# A nanobody against a Clr5 domain-containing protein

The target is a Clr5 domain-containing protein from the fungal family Hypoxylaceae, and the sequence used may cover just one domain. Nothing here is measured in a lab: structures and outcomes alike are computed.

Target sequence: MEAIQPPETVPTSDTRMTSMIEYRIPSYLVNPENLIRVLRENFQDNYRVKVRNDNYSISTPRKLTKSELIMCH

The starting design is a nanobody of 120 residues: EVQLVESGGGLVQPGGSLRLSCTTSTSVSSLKSVGWYRQAPGKQRELVASITSDGRINYADSMKGRFTISRDNARNTVFLEMNNLTTEDTAVYYCNAEKRYKYGGDIDYWGQGTQVTVSS

Residues are numbered sequentially along each chain, not by an antibody scheme. The binder works mainly through its CDR3 loop and the framework just after it, meeting a target helix and a neighbouring strand.

On the helix, binder Tyr101 lies against target Pro32, Glu33 and Ile36, while binder Tyr103 rests on Arg37 and hydrogen-bonds through its backbone to Arg40. Binder Ile107 bridges helix and strand, and the backbones of binder Asp108 and Trp110 pair with the strand at Val49 and Val51. Farther along, the framework meets target Arg52 and Asn53.

## 1. D108V

Binder Asp108 makes backbone hydrogen bonds with target Val49 and Val51. Valine in its place is predicted to weaken binding, so the starting design stays.

The mutant has no reliable pose from which to read contacts. Valine generally suits strands, but the target's Arg48 and Lys50 make this stretch positively charged, and losing an acid beside them is a plausible cost.

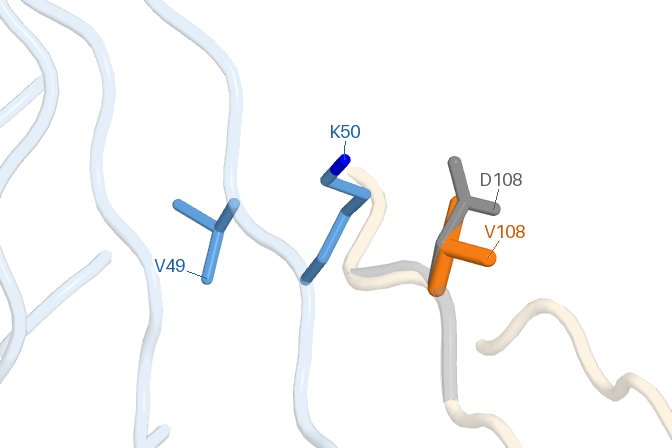
D108V beside target Val49 and Lys50, with the old side chain gray, the new one orange and target residues blue. Each close-up shows one of several predicted models, with close polar atoms joined by dashes; a bond that most other predictions lack is treated as absent in the text.

## 2. I107L

Binder Ile107 sits in a hydrophobic patch formed by target Pro32, Ile36 and Val49. With leucine, the modelled interaction gets much weaker, and the substitution is dropped.

The binder can no longer be placed with confidence. Leucine matches isoleucine in size but branches one carbon farther from the backbone, which suggests that the patch is selective for shape.

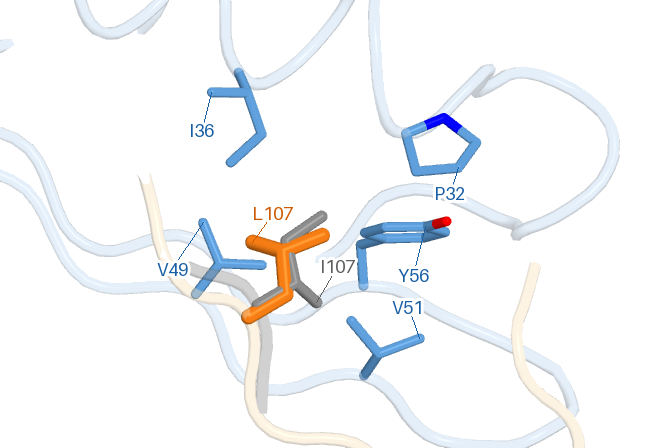
I107L among target Pro32, Ile36, Val49, Val51 and Tyr56.

## 3. V28I

Binder Val28, in CDR1, has no lasting contact with the target. Isoleucine leaves predicted binding about the same, and valine is kept.

Ile28 also stays out of the interface, so its extra carbon presumably has nothing to engage.

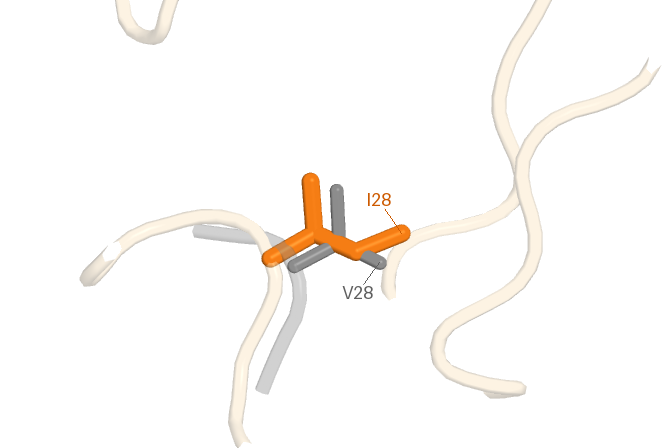
V28I, with no target residue near enough to draw.

## 4. Y101M

The ring of binder Tyr101 covers target Pro32, Glu33 and Ile36. Methionine here is predicted to diminish binding, and Tyr101 remains.

No dependable pose emerges. Aromatic rings stack well on proline, and a thin, flexible side chain probably covers this end of the helix less well.

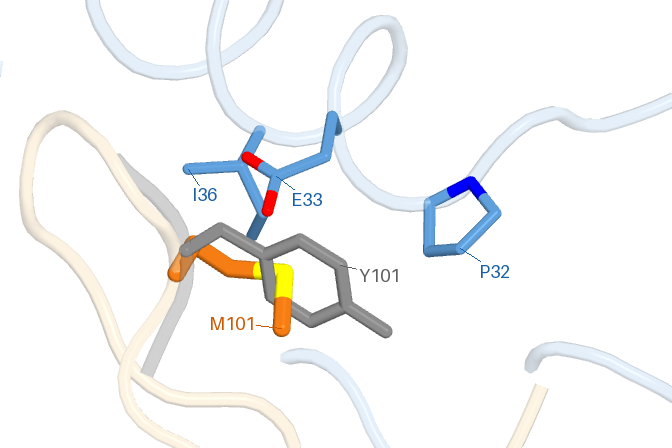
Y101M against target Pro32, Glu33 and Ile36.

## 5. I107F

This mutant puts phenylalanine where binder Ile107 meets target Pro32, Ile36 and Val49. It is predicted to weaken binding sharply and is set aside.

The placement is again uncertain. Since both leucine and a larger ring fare badly, hydrophobicity alone does not seem enough for this patch.

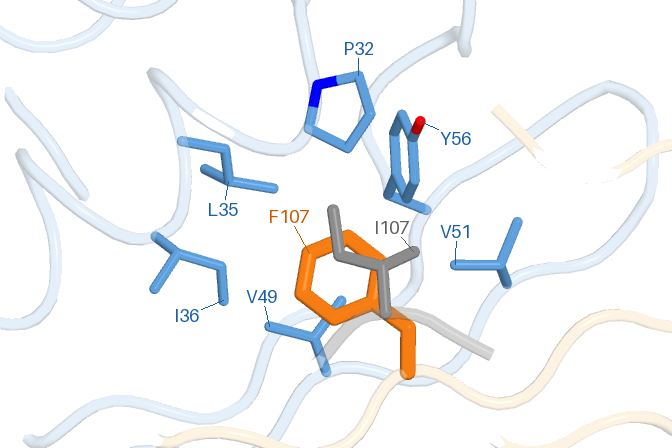
I107F with target Pro32, Leu35, Ile36, Val49, Val51 and Tyr56.

## 6. G104P

Binder Gly104, which only grazes target Arg40, becomes proline. The modelled interaction gets far weaker, leaving the starting design in place.

There is no trustworthy pose to inspect. Glycine allows backbone angles that proline forbids, and the loop may need them to turn beside the helix.

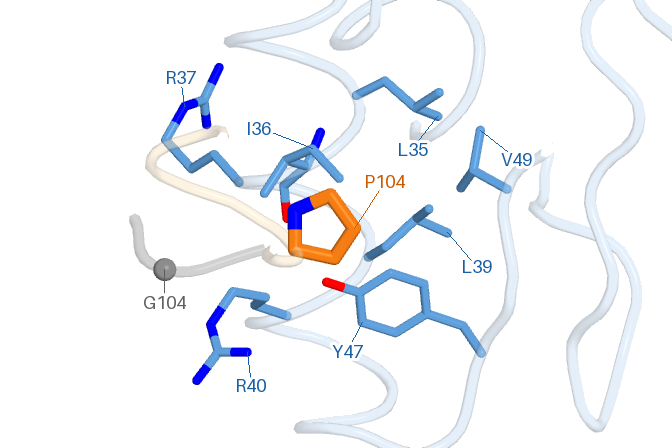
G104P, overlaid on the earlier design's pose, near target Ile36, Arg37, Arg40 and Tyr47.

## 7. D106E/D108E

Binder Asp106 brushes target Ile36 and Tyr47, and binder Asp108 pairs its backbone with Val49 and Val51. Lengthening both to glutamate is predicted to boost binding, making this the best design so far.

Glu108 keeps the backbone pairing, forms a salt bridge with target Arg48 and lies along Lys50. Glu106 still makes only glancing contacts, now including Val49, and binder Glu1 gains a hydrogen bond to target Tyr56. The longer reach at 108 is an appealing explanation, but this mutant alone cannot separate the substitutions.

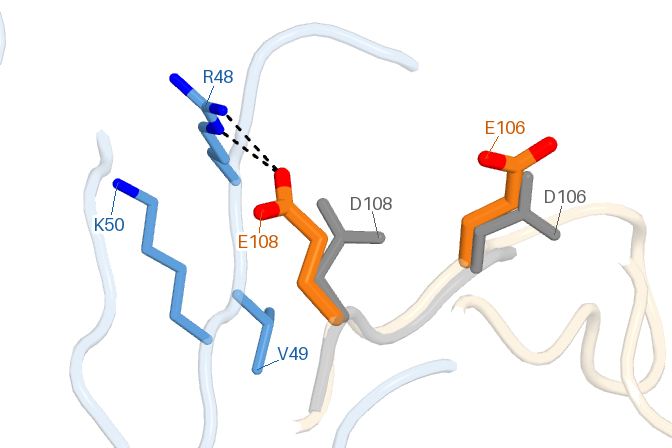
D106E/D108E, with target Arg48, Val49 and Lys50.

## 8. G104T

Threonine now replaces binder Gly104, at the fringe of target Arg40. This is predicted to diminish binding greatly, so D106E/D108E remains the best design so far.

Thr104 only skims target Arg40 and Asp45, while binder Tyr103 loses its packing against Arg37. As with proline, restricting the backbone probably distorts the loop, here at a neighbour's expense.

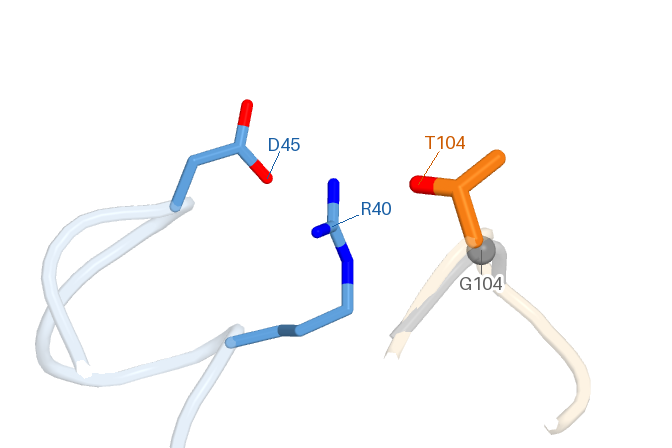
G104T near target Arg40 and Asp45.

## 9. E108H

Binder Glu108 bridges to target Arg48, leans on Lys50 and pairs with the strand. Histidine makes the modelled interaction much weaker and is not kept.

The complex has no settled pose. Histidine is polar but normally lacks a negative charge, so it is unlikely to replace the salt bridge.

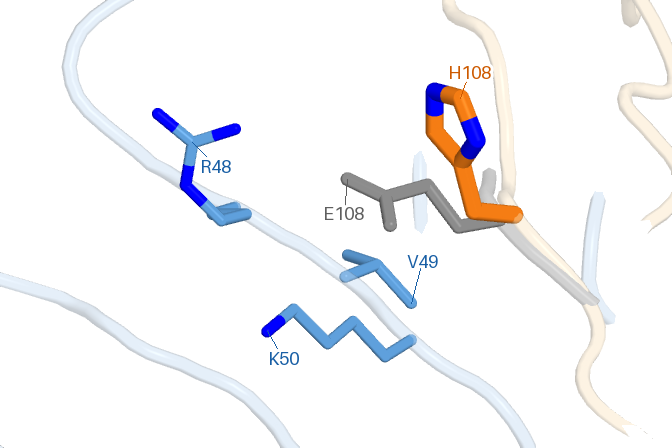
E108H beside target Arg48, Val49 and Lys50.

## 10. Y103R/E108I

Binder Tyr103 contacts target Arg37 and Arg40, and binder Glu108 engages Arg48 and Lys50. Changing them to arginine and isoleucine is predicted to weaken binding severely, and neither is carried forward.

The pose is unreliable, and the loss cannot be assigned to either substitution. Both are plausible contributors: one brings positive charge toward target arginines, and the other removes the acid facing Arg48.

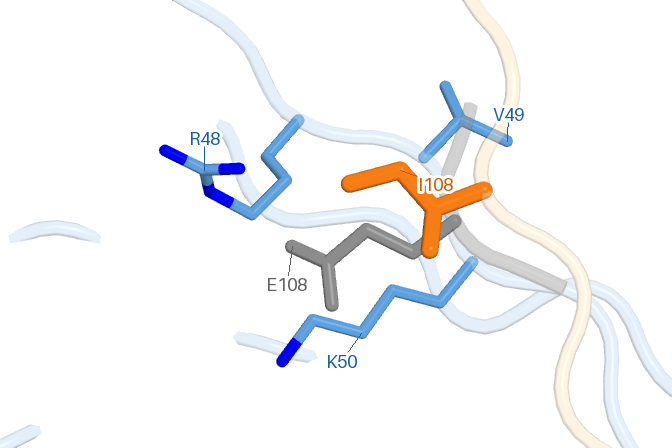
The E108I substitution of this mutant, with target Arg48, Val49 and Lys50.

## 11. E108L

Leucine alone replaces binder Glu108, the partner of target Arg48 and neighbour of Lys50. Predicted binding falls steeply, and glutamate stays.

Once more the binder finds no convincing placement. Every non-acidic residue tried here fares poorly, which points to charge as the feature this position needs.

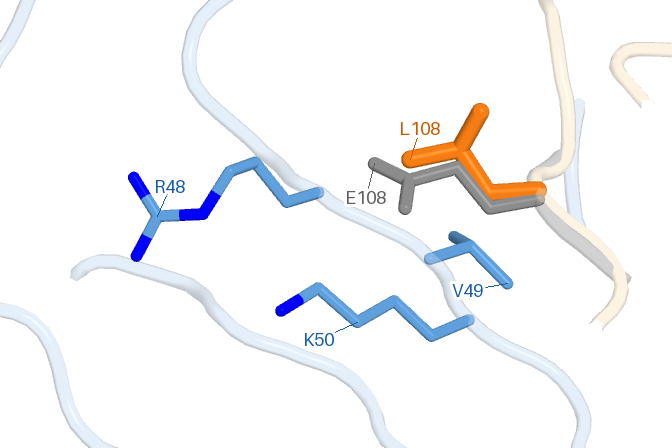
E108L next to target Arg48, Val49 and Lys50.

## 12. G105F

Binder Gly105 lightly touches target Ile36, Arg40 and Tyr47. Phenylalanine here is predicted to diminish binding strongly and is discarded.

No clear pose results. The loop passes close to the target at this point, so there may be no room for a ring, or the turn may depend on glycine's flexibility.

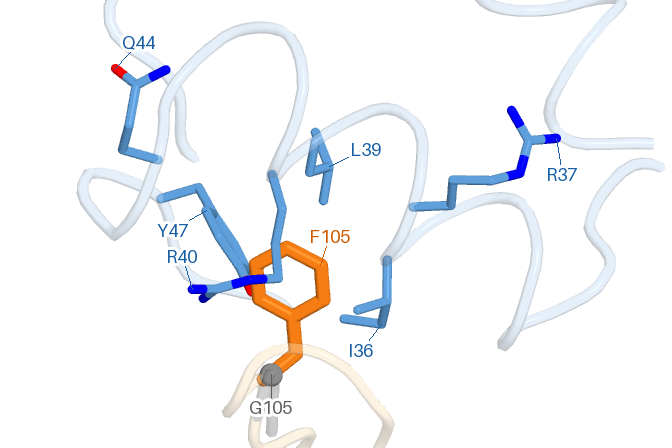
G105F, overlaid on the earlier design's pose, among target Ile36, Arg37, Arg40 and Tyr47.

## 13. E106D

Binder Glu106, in faint contact with target Ile36, Tyr47 and Val49, returns to aspartate. The change is predicted to strengthen binding, and the best design so far now carries only D108E.

Asp106 grazes the same residues, and binder Glu1 loses its hydrogen bond to target Tyr56, so the contacts do not explain the gain. The mutant does isolate D108E, however, showing that it accounts for the earlier improvement.

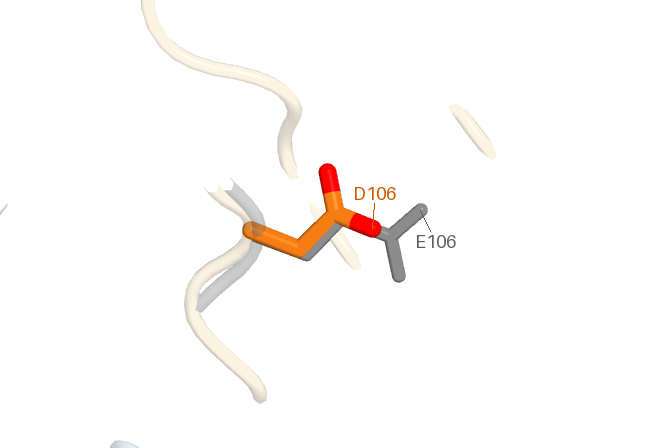
E106D, with no target residue close enough to be shown.

## 14. Y103L

Binder Tyr103 rests against target Arg37, with its backbone bonded to Arg40. With leucine, the modelled interaction gets stronger, and Y103L/D108E becomes the best design so far.

Leu103 keeps both interactions and adds packing against target Ile36, although binder Lys102 loses a backbone hydrogen bond to target Glu33. The compact aliphatic side chain probably fits better between Ile36 and the hydrocarbon stem of Arg37.

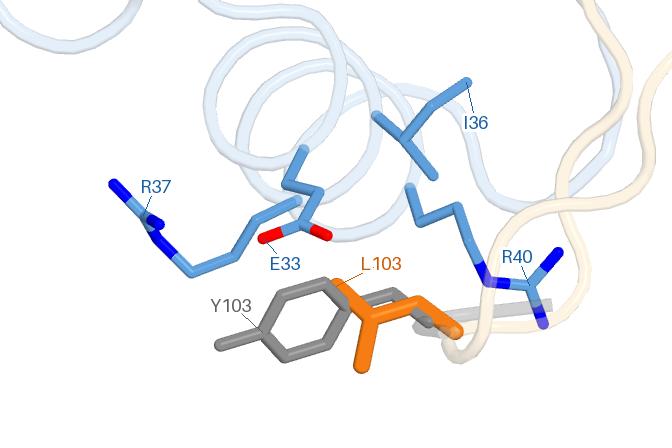
Y103L against target Glu33, Ile36, Arg37 and Arg40.

## 15. I107Y

Tyrosine takes the place of binder Ile107 among target Pro32, Ile36 and Val49. It is predicted to weaken binding drastically, so isoleucine is retained.

The pose is again unresolved. Tyrosine adds a hydroxyl to phenylalanine's bulk, and the result fits a patch that prefers isoleucine's particular shape.

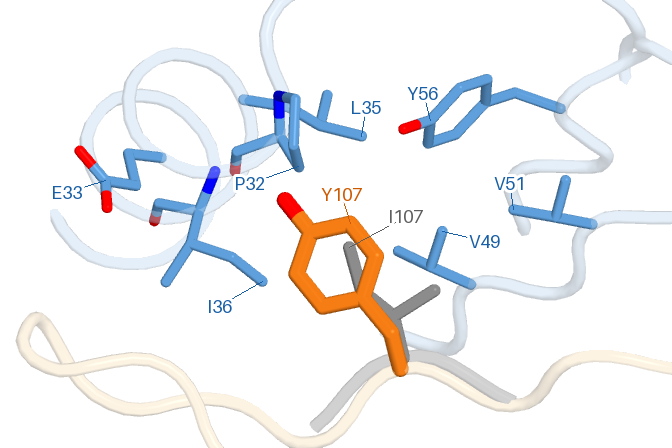
I107Y, overlaid on the earlier design's pose, with target Pro32, Ile36, Val49, Val51 and Tyr56.

## 16. Y109W

Binder Tyr109 lies against target Val51. Tryptophan makes no appreciable difference to predicted binding and is not adopted.

Trp109 makes the same contact. Either ring seems able to cover the valine, with little to gain from extra size.

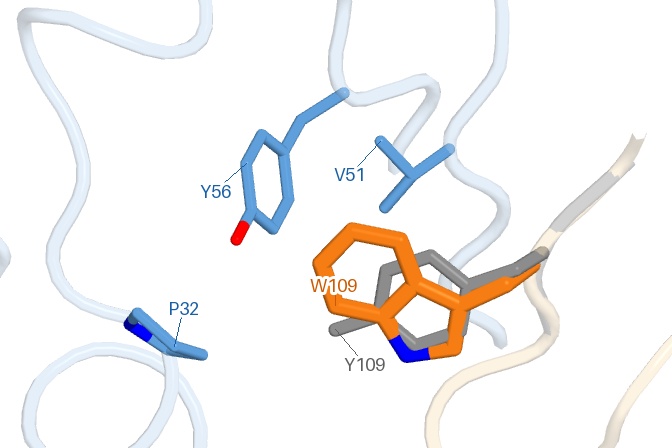
Y109W near target Pro32, Val51 and Tyr56.

## 17. G105T/D106T

Binder Gly105 skims target Ile36, Arg40 and Tyr47, while binder Asp106 brushes Tyr47 and Val49. Threonine at both positions makes the modelled interaction far weaker, and the pair is dropped.

Thr105 packs against target Ile36 and Tyr47 and hydrogen-bonds to the latter, while Thr106 just reaches Val49. Binder Leu103 shifts from target Arg37 to Arg40, and binder Ile107 loses target Pro32. The new contacts appear to come at the cost of established ones, though neither substitution can be singled out.

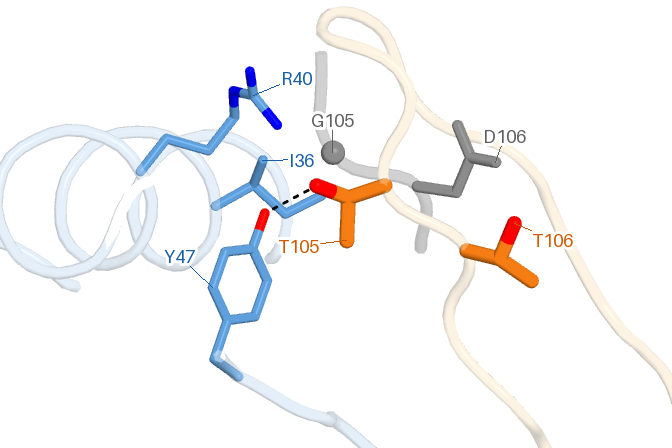
G105T/D106T with target Ile36, Arg40 and Tyr47.

## What this target wants from a binder

The best design overall is Y103L/D108E: EVQLVESGGGLVQPGGSLRLSCTTSTSVSSLKSVGWYRQAPGKQRELVASITSDGRINYADSMKGRFTISRDNARNTVFLEMNNLTTEDTAVYYCNAEKRYKLGGDIEYWGQGTQVTVSS

Its modelled interface is confident, and it is predicted to bind far more strongly than the starting design.

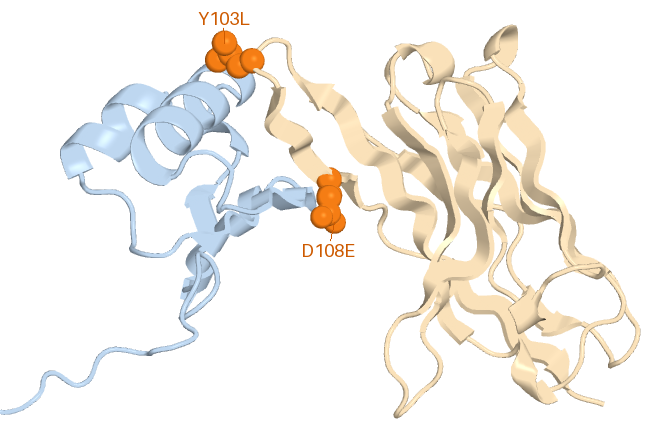
The final complex, with the target pale blue, the binder pale orange and the Y103L/D108E side chains as orange spheres.

On the target's helix, the predictions favor tyrosine at binder position 101, over Pro32, and leucine at 103, against Ile36 and Arg37. Between helix and strand, they favor isoleucine at 107 over leucine or an aromatic ring.

Along the strand, they favor an acid at binder 108, preferably glutamate, which reaches target Arg48. Backbone pairing through binder 108 and Trp110 persists in the final design, and either tyrosine or tryptophan serves at 109. Binder Arg45 sits near the like-charged target Arg52, but no mutant tests whether this matters.

The predictions also favor keeping the binder's Gly104, Gly105 and Asp106, although they make little direct contact. The changes to avoid are those that stiffen or crowd this turn, reshape the side chain at 107, or remove the negative charge at 108.